The starting design is an 83-residue minibinder that rests its second and third helices, and the loop between them, against the dUMP-forming dCTP deaminase of Methanocaldococcus jannaschii.

Target sequence: MILSDKDIIDYVTSKRIIIKPFNKDFVGPCSYDVTLGDEFIIYDDEVYDLSKELNYKRIKIKNSILVCPLNYNLTEEKINYFKEKYNVDYVVEGGVLGTTNEYIELPNDISAQYQGRSSLGRVFLTSHQTAGWIDAGFKGKITLEIVAFDKPVILYKNQRIGQLIFSKLLSPADVGYSERKTSKYAYQKSVMPSLIHLDNHKKD

Starting binder: SEEEDERAYQELMQVVNRLRALVRRVQADDNPGDKEAFRQELAGIKEAFRQVLKRAPEGNREIDQAILEFIDLLEQYFQAMMR

Co-folded model of the target and the binder:
Amino acid sequence: MILSDKDIIDYVTSKRIIIKPFNKDFVGPCSYDVTLGDEFIIYDDEVYDLSKELNYKRIKIKNSILVCPLNYNLTEEKINYFKEKYNVDYVVEGGVLGTTNEYIELPNDISAQYQGRSSLGRVFLTSHQTAGWIDAGFKGKITLEIVAFDKPVILYKNQRIGQLIFSKLLSPADVGYSERKTSKYAYQKSVMPSLIHLDNHKKD
Amino acid sequence: SEEEDERAYQELMQVVNRLRALVRRVQADDNPGDKEAFRQELAGIKEAFRQVLKRAPEGNREIDQAILEFIDLLEQYFQAMMR
Repeated sequence: MILSDKDIIDYVTSKRIIIKPFNKDFVGPCSYDVTLGDEFIIYDDEVYDLSKELNYKRIKIKNSILVCPLNYNLTEEKINYFKEKYNVDYVVEGGVLGTTNEYIELPNDISAQYQGRSSLGRVFLTSHQTAGWIDAGFKGKITLEIVAFDKPVILYKNQRIGQLIFSKLLSPADVGYSERKTSKYAYQKSVMPSLIHLDNHKKD
Repeated sequence: SEEEDERAYQELMQVVNRLRALVRRVQADDNPGDKEAFRQELAGIKEAFRQVLKRAPEGNREIDQAILEFIDLLEQYFQAMMR
């Protein structure tokens, strides 16, 4: 069953759910608004070889990032133009990984889903957690896949980027996400690149 | 008005359904020669989406959910096109 605003506040107050930082004004009727962090990952490979660790560049913004859509054909001249005209810290093309500011801890009887904002959808920008599902017992920040599908979009650190919807499990999970040895993103405190290369041969 | 909101929602869902049908066809099709036709169809769907949004009120729950569904389908389209 989905947690209401009263349930979210009760769970946070009793420390059954950890949200850091917590802002009571971000509690909706059945959701909690989350904000965009300042660290991003851009993959730096010509070709994604998913059997190997991907190459990536980690960036940190002071204020804003401009995200160009797929196949925009971004050039150095265009990057300089956008930085000067729009005063953005970085200009990127295609998908970018970001993270929430909020660090969360879920008990073994609560799971969550991330949902983007419709106001960003109106300008053809998506943000979502890759799995679409945050396992019970998860501890960490939420990694966001951010893609623009129409025109460049300027995003600001600390802006509300999406929301968490919390669900009560029928029974508590026996081993929570962050307690499993195969959990790739447990205790994430900064944005993490894909760890798919670990799937091929790992048994924990 | 409530009637205008319902019309906007119905028009939006028609656009959502067009995109859903396109995504299914792209997912089922391995032929590289079809990709330009798919891109042209998507451009028409995106334009229809923009036109409906001019009439779609902010803060309407059903319209907001339809917008999020459209954007999820758009992502699925691009994932399928990159196969």

Binder helix 2 covers target F124 and forms salt bridges from K46 and R50 to target D150. The loop offers backbone hydrogen bonds to target R122, while helix 3 runs from target Q115 and S118 across to H128, F149 and L70. All structures and outcomes here are computed, and none has been checked by experiment. Each trial edits the incumbent, the best binder so far.

Trial 1. What does P to E at position 57 do in the loop?

Result: The edit ranks worse and is dropped. The backbone of binder P57 hydrogen-bonds to target R122, whereas E57 cannot be placed reliably. Proline's rigidity may help hold the loop in shape for that bond.

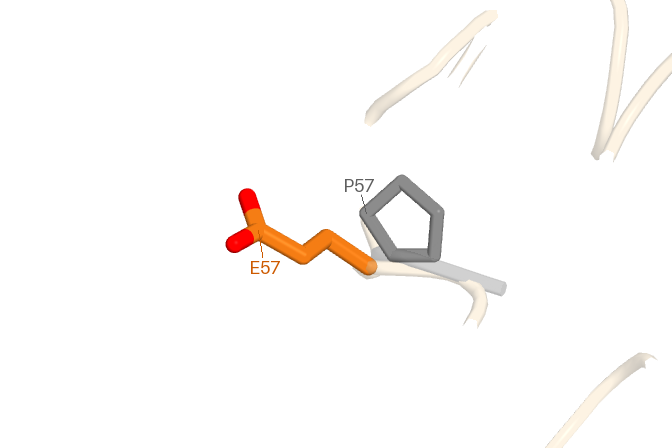
P to E at position 57, with the old side chain gray and the new one orange; target residues, otherwise blue, are too distant to be drawn. Dashes in these pictures mark polar contacts in a single prediction; the discussion ignores those that don't recur across predictions.

Trial 2. How does L to E at position 53, in helix 2, fare?

Result: It is predicted to be tolerated, with no real gain, so the incumbent stays. Like the leucine, E53 lies against target R122, and it adds a salt bridge and a backbone hydrogen bond to that residue. The cost of stripping water from the carboxylate may cancel these additions.

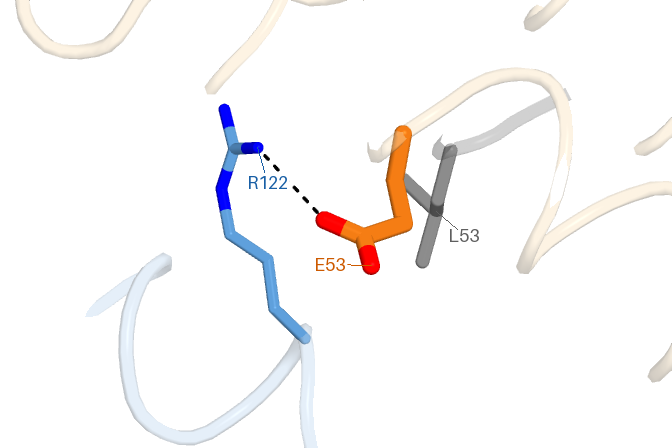
L to E at position 53, beside target R122.

Trial 3. What follows from E to Y at position 58 together with E to L at position 75?

Result: The pair is predicted to strengthen binding, and both edits enter the incumbent. In the loop, Y58 leans on target R122 as the glutamate did. In helix 3, L75 gives up a hydrogen bond to target H128 but still touches H128 and F149, and it removes a negative charge near target E145. Relief of that repulsion is a plausible cause, though this trial cannot separate the edits.

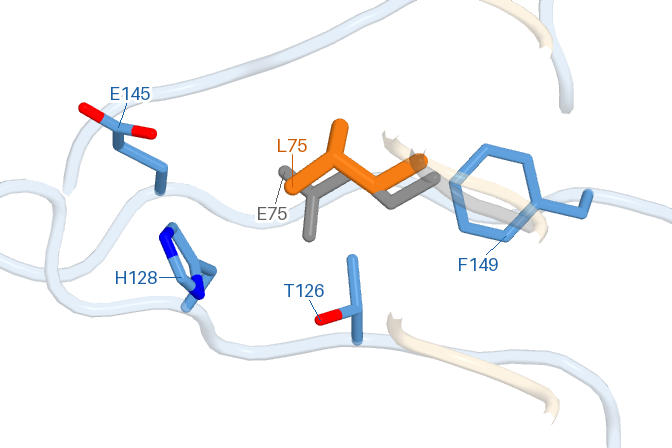
E to L at position 75, with target T126, H128, E145 and F149.

Trial 4. How does helix 2 respond to A to K at position 43 and K to M at position 46?

Result: The ranking is about level, and neither edit is kept. Position 43 makes no lasting target contact either way. M46 still lies against target F124 and D150 but lacks the lysine's salt bridge to D150 and hydrogen bond to the F149 backbone. Packing may be enough here, or new helix 3 contacts with target L195, L198 and K202 may compensate.

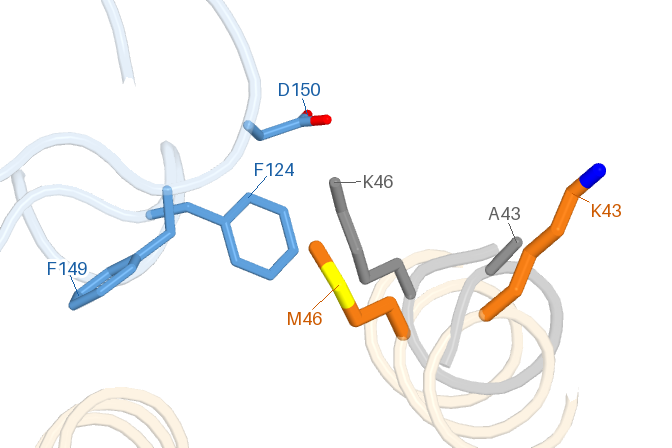
K to M at position 46 and A to K at position 43, with target F124, F149 and D150.

Trial 5. What is the effect of D to N at position 64, in helix 3?

Result: The calculation disfavors it, so D64 stays. Both side chains touch and hydrogen-bond to target S118, so the local contacts do not explain the drop. The negative charge may matter near target R122.

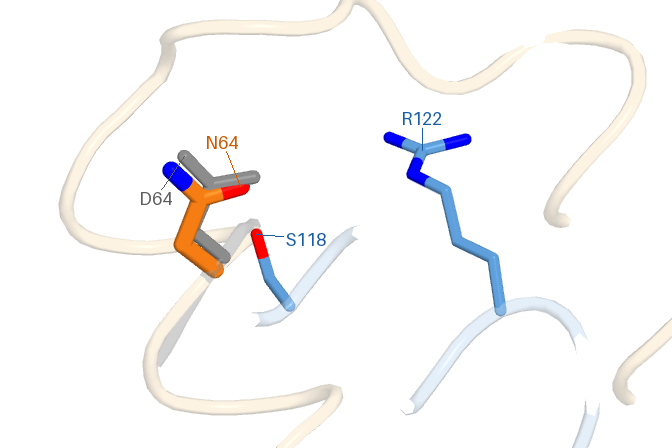
D to N at position 64, with target S118 and R122.

Trial 6. What happens with F to D at position 78, farther along helix 3?

Result: This is predicted to weaken binding, and F78 is retained. Aspartate still reaches target L70 and F149, but a small charged group is probably a poor substitute for an aromatic ring against these nonpolar residues. Elsewhere, binder L68 loses contact with target G116 and R117.

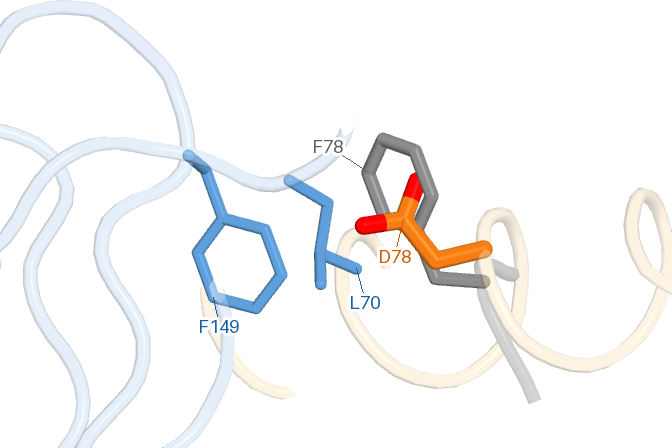
F to D at position 78, with target L70 and F149.

Trial 7. How does L to Y at position 74 compare with the incumbent?

Result: It ranks slightly worse and is set aside. Either residue reaches from helix 3 to target F124 and F149. With tyrosine, however, binder K46 loses its hydrogen bond to the target F149 backbone and binder R50 leaves target F124, suggesting that the larger ring nudges its neighbors.

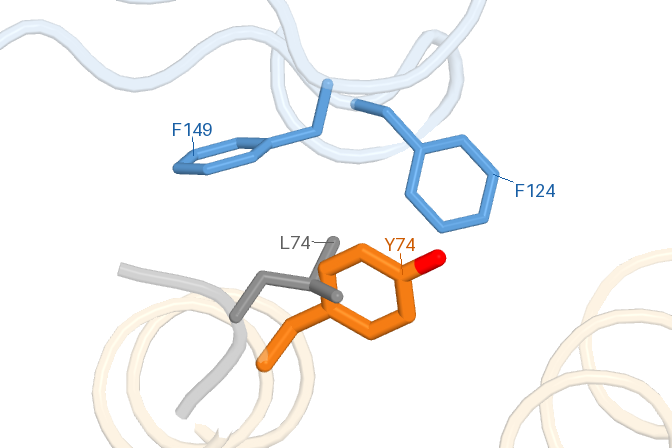
L to Y at position 74, with target F124 and F149.

Trial 8. What comes of I to Q at position 67?

Result: The edit is predicted to be severely damaging and is discarded. From helix 3, I67 nestles against target S118, G121 and R122, while the glutamine has no dependable modelled position. This snug site probably needs a nonpolar side chain, since a buried amide would require hydrogen-bond partners.

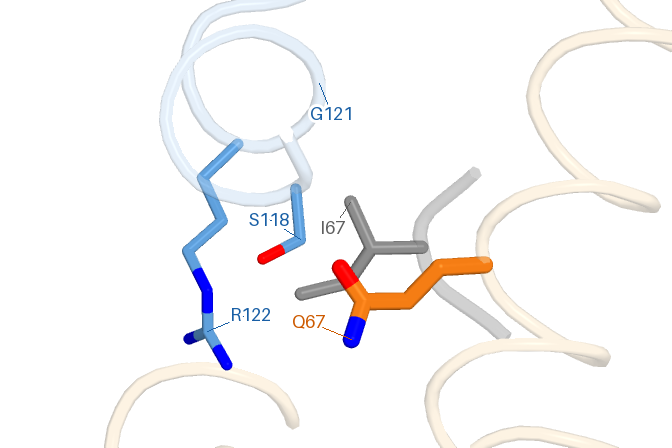
I to Q at position 67, with target S118, G121 and R122.

Trial 9. What if helix 3 takes both L to R at position 68 and I to L at position 71?

Result: The combination ranks worse, leaving the incumbent in place. Binder L68 spans target Q115 through S118, but R68 only grazes Q115 and G116. Binder L71 keeps target G121 and F124 while losing T126, and helix 2 also sheds some packing. A looser fit is the likely cause, though neither edit can be singled out.

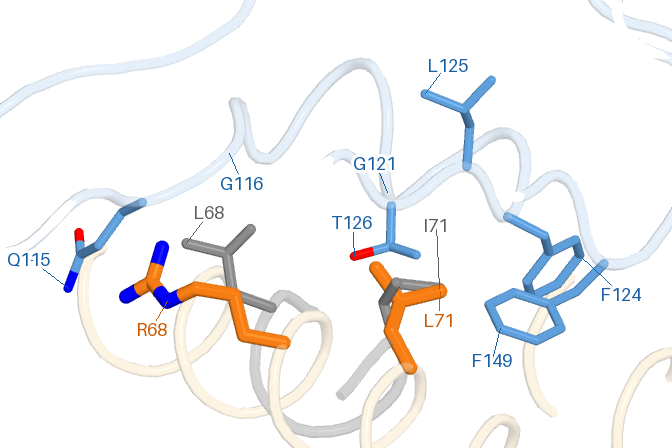
L to R at position 68 and I to L at position 71, with target residues including Q115, G116, G121, F124 and T126.

Trial 10. How do Y to E at position 58 and F to N at position 78 fare together?

Result: They are strongly disfavored by the calculation, and neither is carried forward. Binder Y58 lies on target R122 and binder F78 on target L70 and F149, but where their replacements sit is uncertain. Harm from losing the ring at position 78 would agree with trial 6, although this pair alone cannot show it.

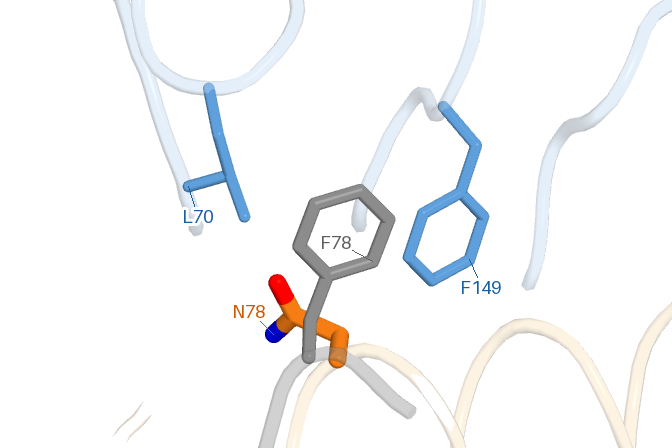
F to N at position 78, with target L70 and F149.

Trial 11. What does L to V at position 53 bring?

Result: It is predicted to be advantageous, and V53 joins the incumbent. Valine stays against target R122 and gains a backbone hydrogen bond to it. Glutamate makes that bond too without ranking better, so the benefit may lie in admitting the arginine while keeping a compact, uncharged side chain beside it.

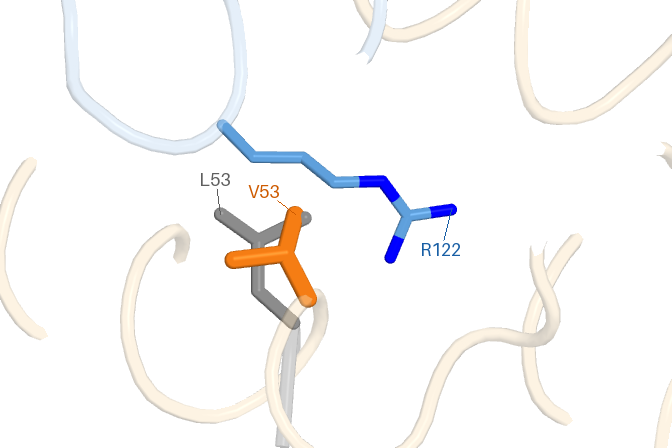
L to V at position 53, beside target R122.

Trial 12. Where do I to Q at position 63 and L to N at position 75, both in helix 3, leave the design?

Result: Predicted binding weakens, so the incumbent stands. Binder I63 only brushes target R122, and Q63 has no stable contact. Binder N75 keeps target F149 and hydrogen-bonds to the backbone and side chain of target Q129, but leaves H128. The new polar bonds may not repay the lost leucine packing, though position 63 could also contribute.

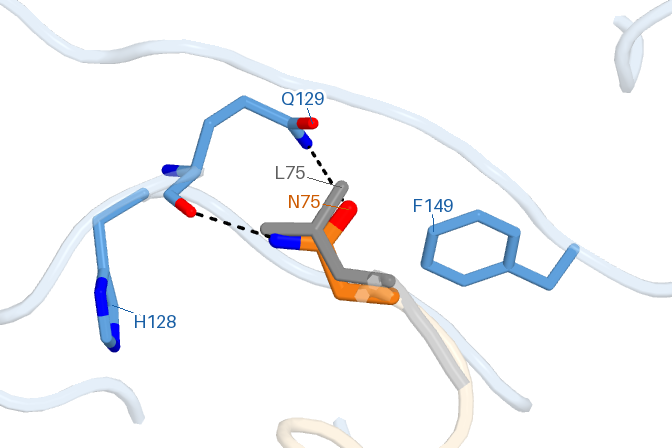
L to N at position 75, with target H128, Q129 and F149.

Trial 13. What does Y to E at position 58 do on its own?

Result: It ranks about the same, and Y58 remains. Packing against target R122 gives way to a salt bridge with it, apparently an even trade. Although the binder now carries V53, this points to position 75 as the main source of the gain in trial 3, and to position 78 for the loss in trial 10.

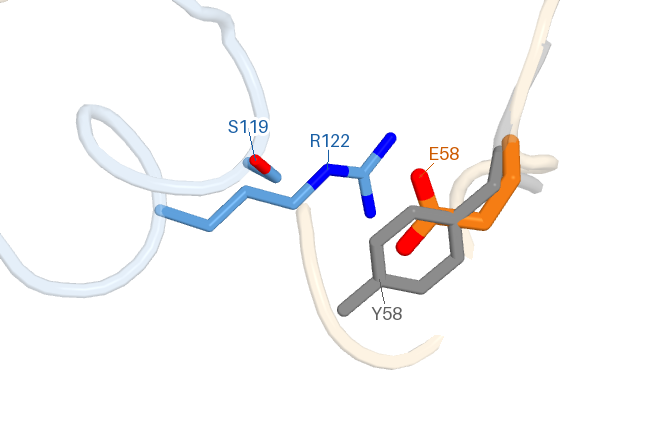
Y to E at position 58, with target S119 and R122.

Trial 14. How does the calculation treat R to G at position 50, in helix 2?

Result: The edit ranks far worse and is dropped. Binder R50 forms a salt bridge with target D150, whereas glycine merely skims target F124. Helix 3 also loses contacts with target Q115 and H128. Both the missing charge pair and glycine's tendency to loosen helices could be responsible.

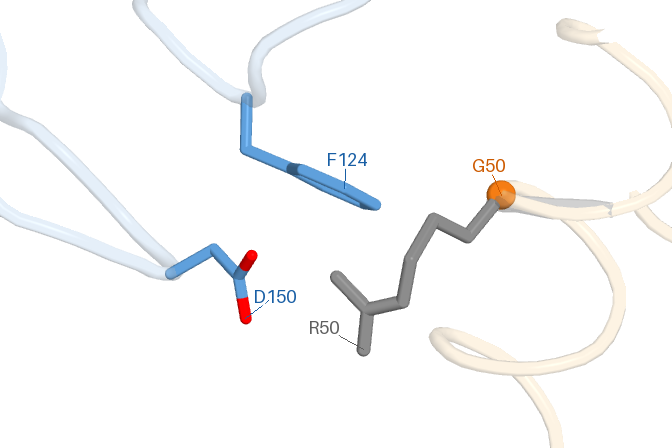
R to G at position 50, with target F124 and D150.

Trial 15. What is the outcome of I to V at position 71?

Result: The calculation favors it, and V71 becomes part of the incumbent. Valine keeps target G121 and T126 but no longer touches F124. A lost contact does not itself explain a gain; perhaps the shorter side chain eases crowding while preserving the branched shape that meets T126.

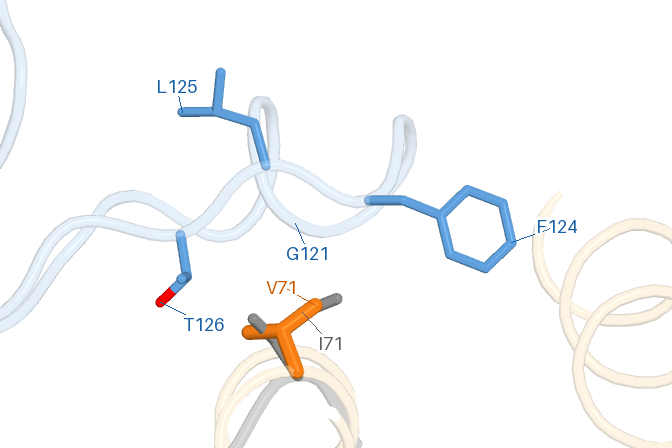
I to V at position 71, with target G121, F124, L125 and T126.

Trial 16. How does the loop take A to E at position 56?

Result: This is predicted to weaken binding greatly, and A56 stays. The backbone hydrogen bond from position 56 to target R122 survives, but binder P57 loses its own bond to that arginine and binder Y58 loses its packing there. The larger, charged side chain seems to disturb the loop.

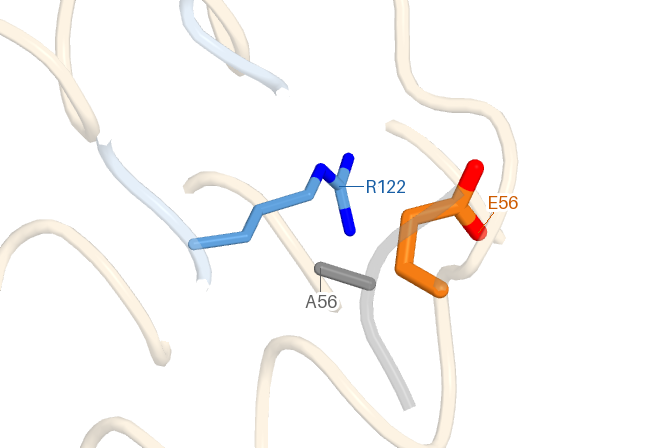
A to E at position 56, beside target R122.

The best design overall comes from trial 15 and ranks far better than the start, with a confidently predicted interface. It carries L to V at position 53, E to Y at position 58, I to V at position 71 and E to L at position 75.

Final binder: SEEEDERAYQELMQVVNRLRALVRRVQADDNPGDKEAFRQELAGIKEAFRQVVKRAPYGNREIDQAILEFVDLLLQYFQAMMR

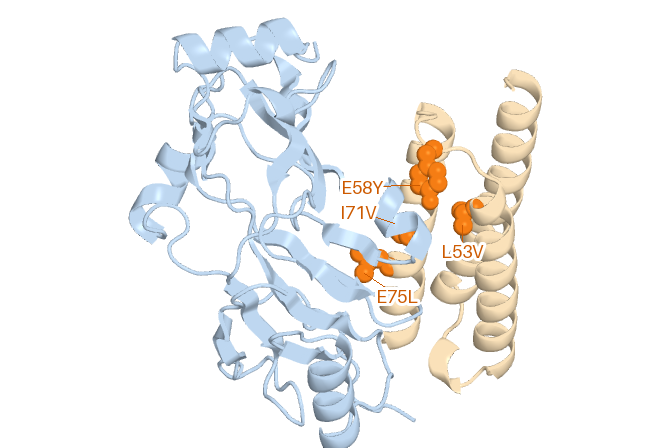
The final complex, with the target pale blue, the binder pale orange and the side chains that differ from the start as orange spheres.

Against this target, the predictions favor a nonpolar face on binder helix 3: I67 and L68 along target Q115 to R122, a compact valine at 71, leucines at 74 and 75 around target F149, and phenylalanine at 78 beside target L70. Around target R122, they favor a small nonpolar residue at binder position 53 and a loop that keeps A56 and P57, with either tyrosine or glutamate at 58. Charge is preferred at binder R50, opposite target D150, and at binder D64, beside target S118, while the charge at binder position 46 appears dispensable.

The calculations argue against polar replacements at binder positions 67 and 78, glutamate at 56 or 57, glycine at 50 and, mildly, tyrosine at 74. Paired edits also cast doubt on arginine at 68 and on acidic or amide side chains at 75. An added hydrogen bond or salt bridge is no guarantee of better predicted binding, and at positions 53 and 71 a smaller nonpolar side chain ranks best.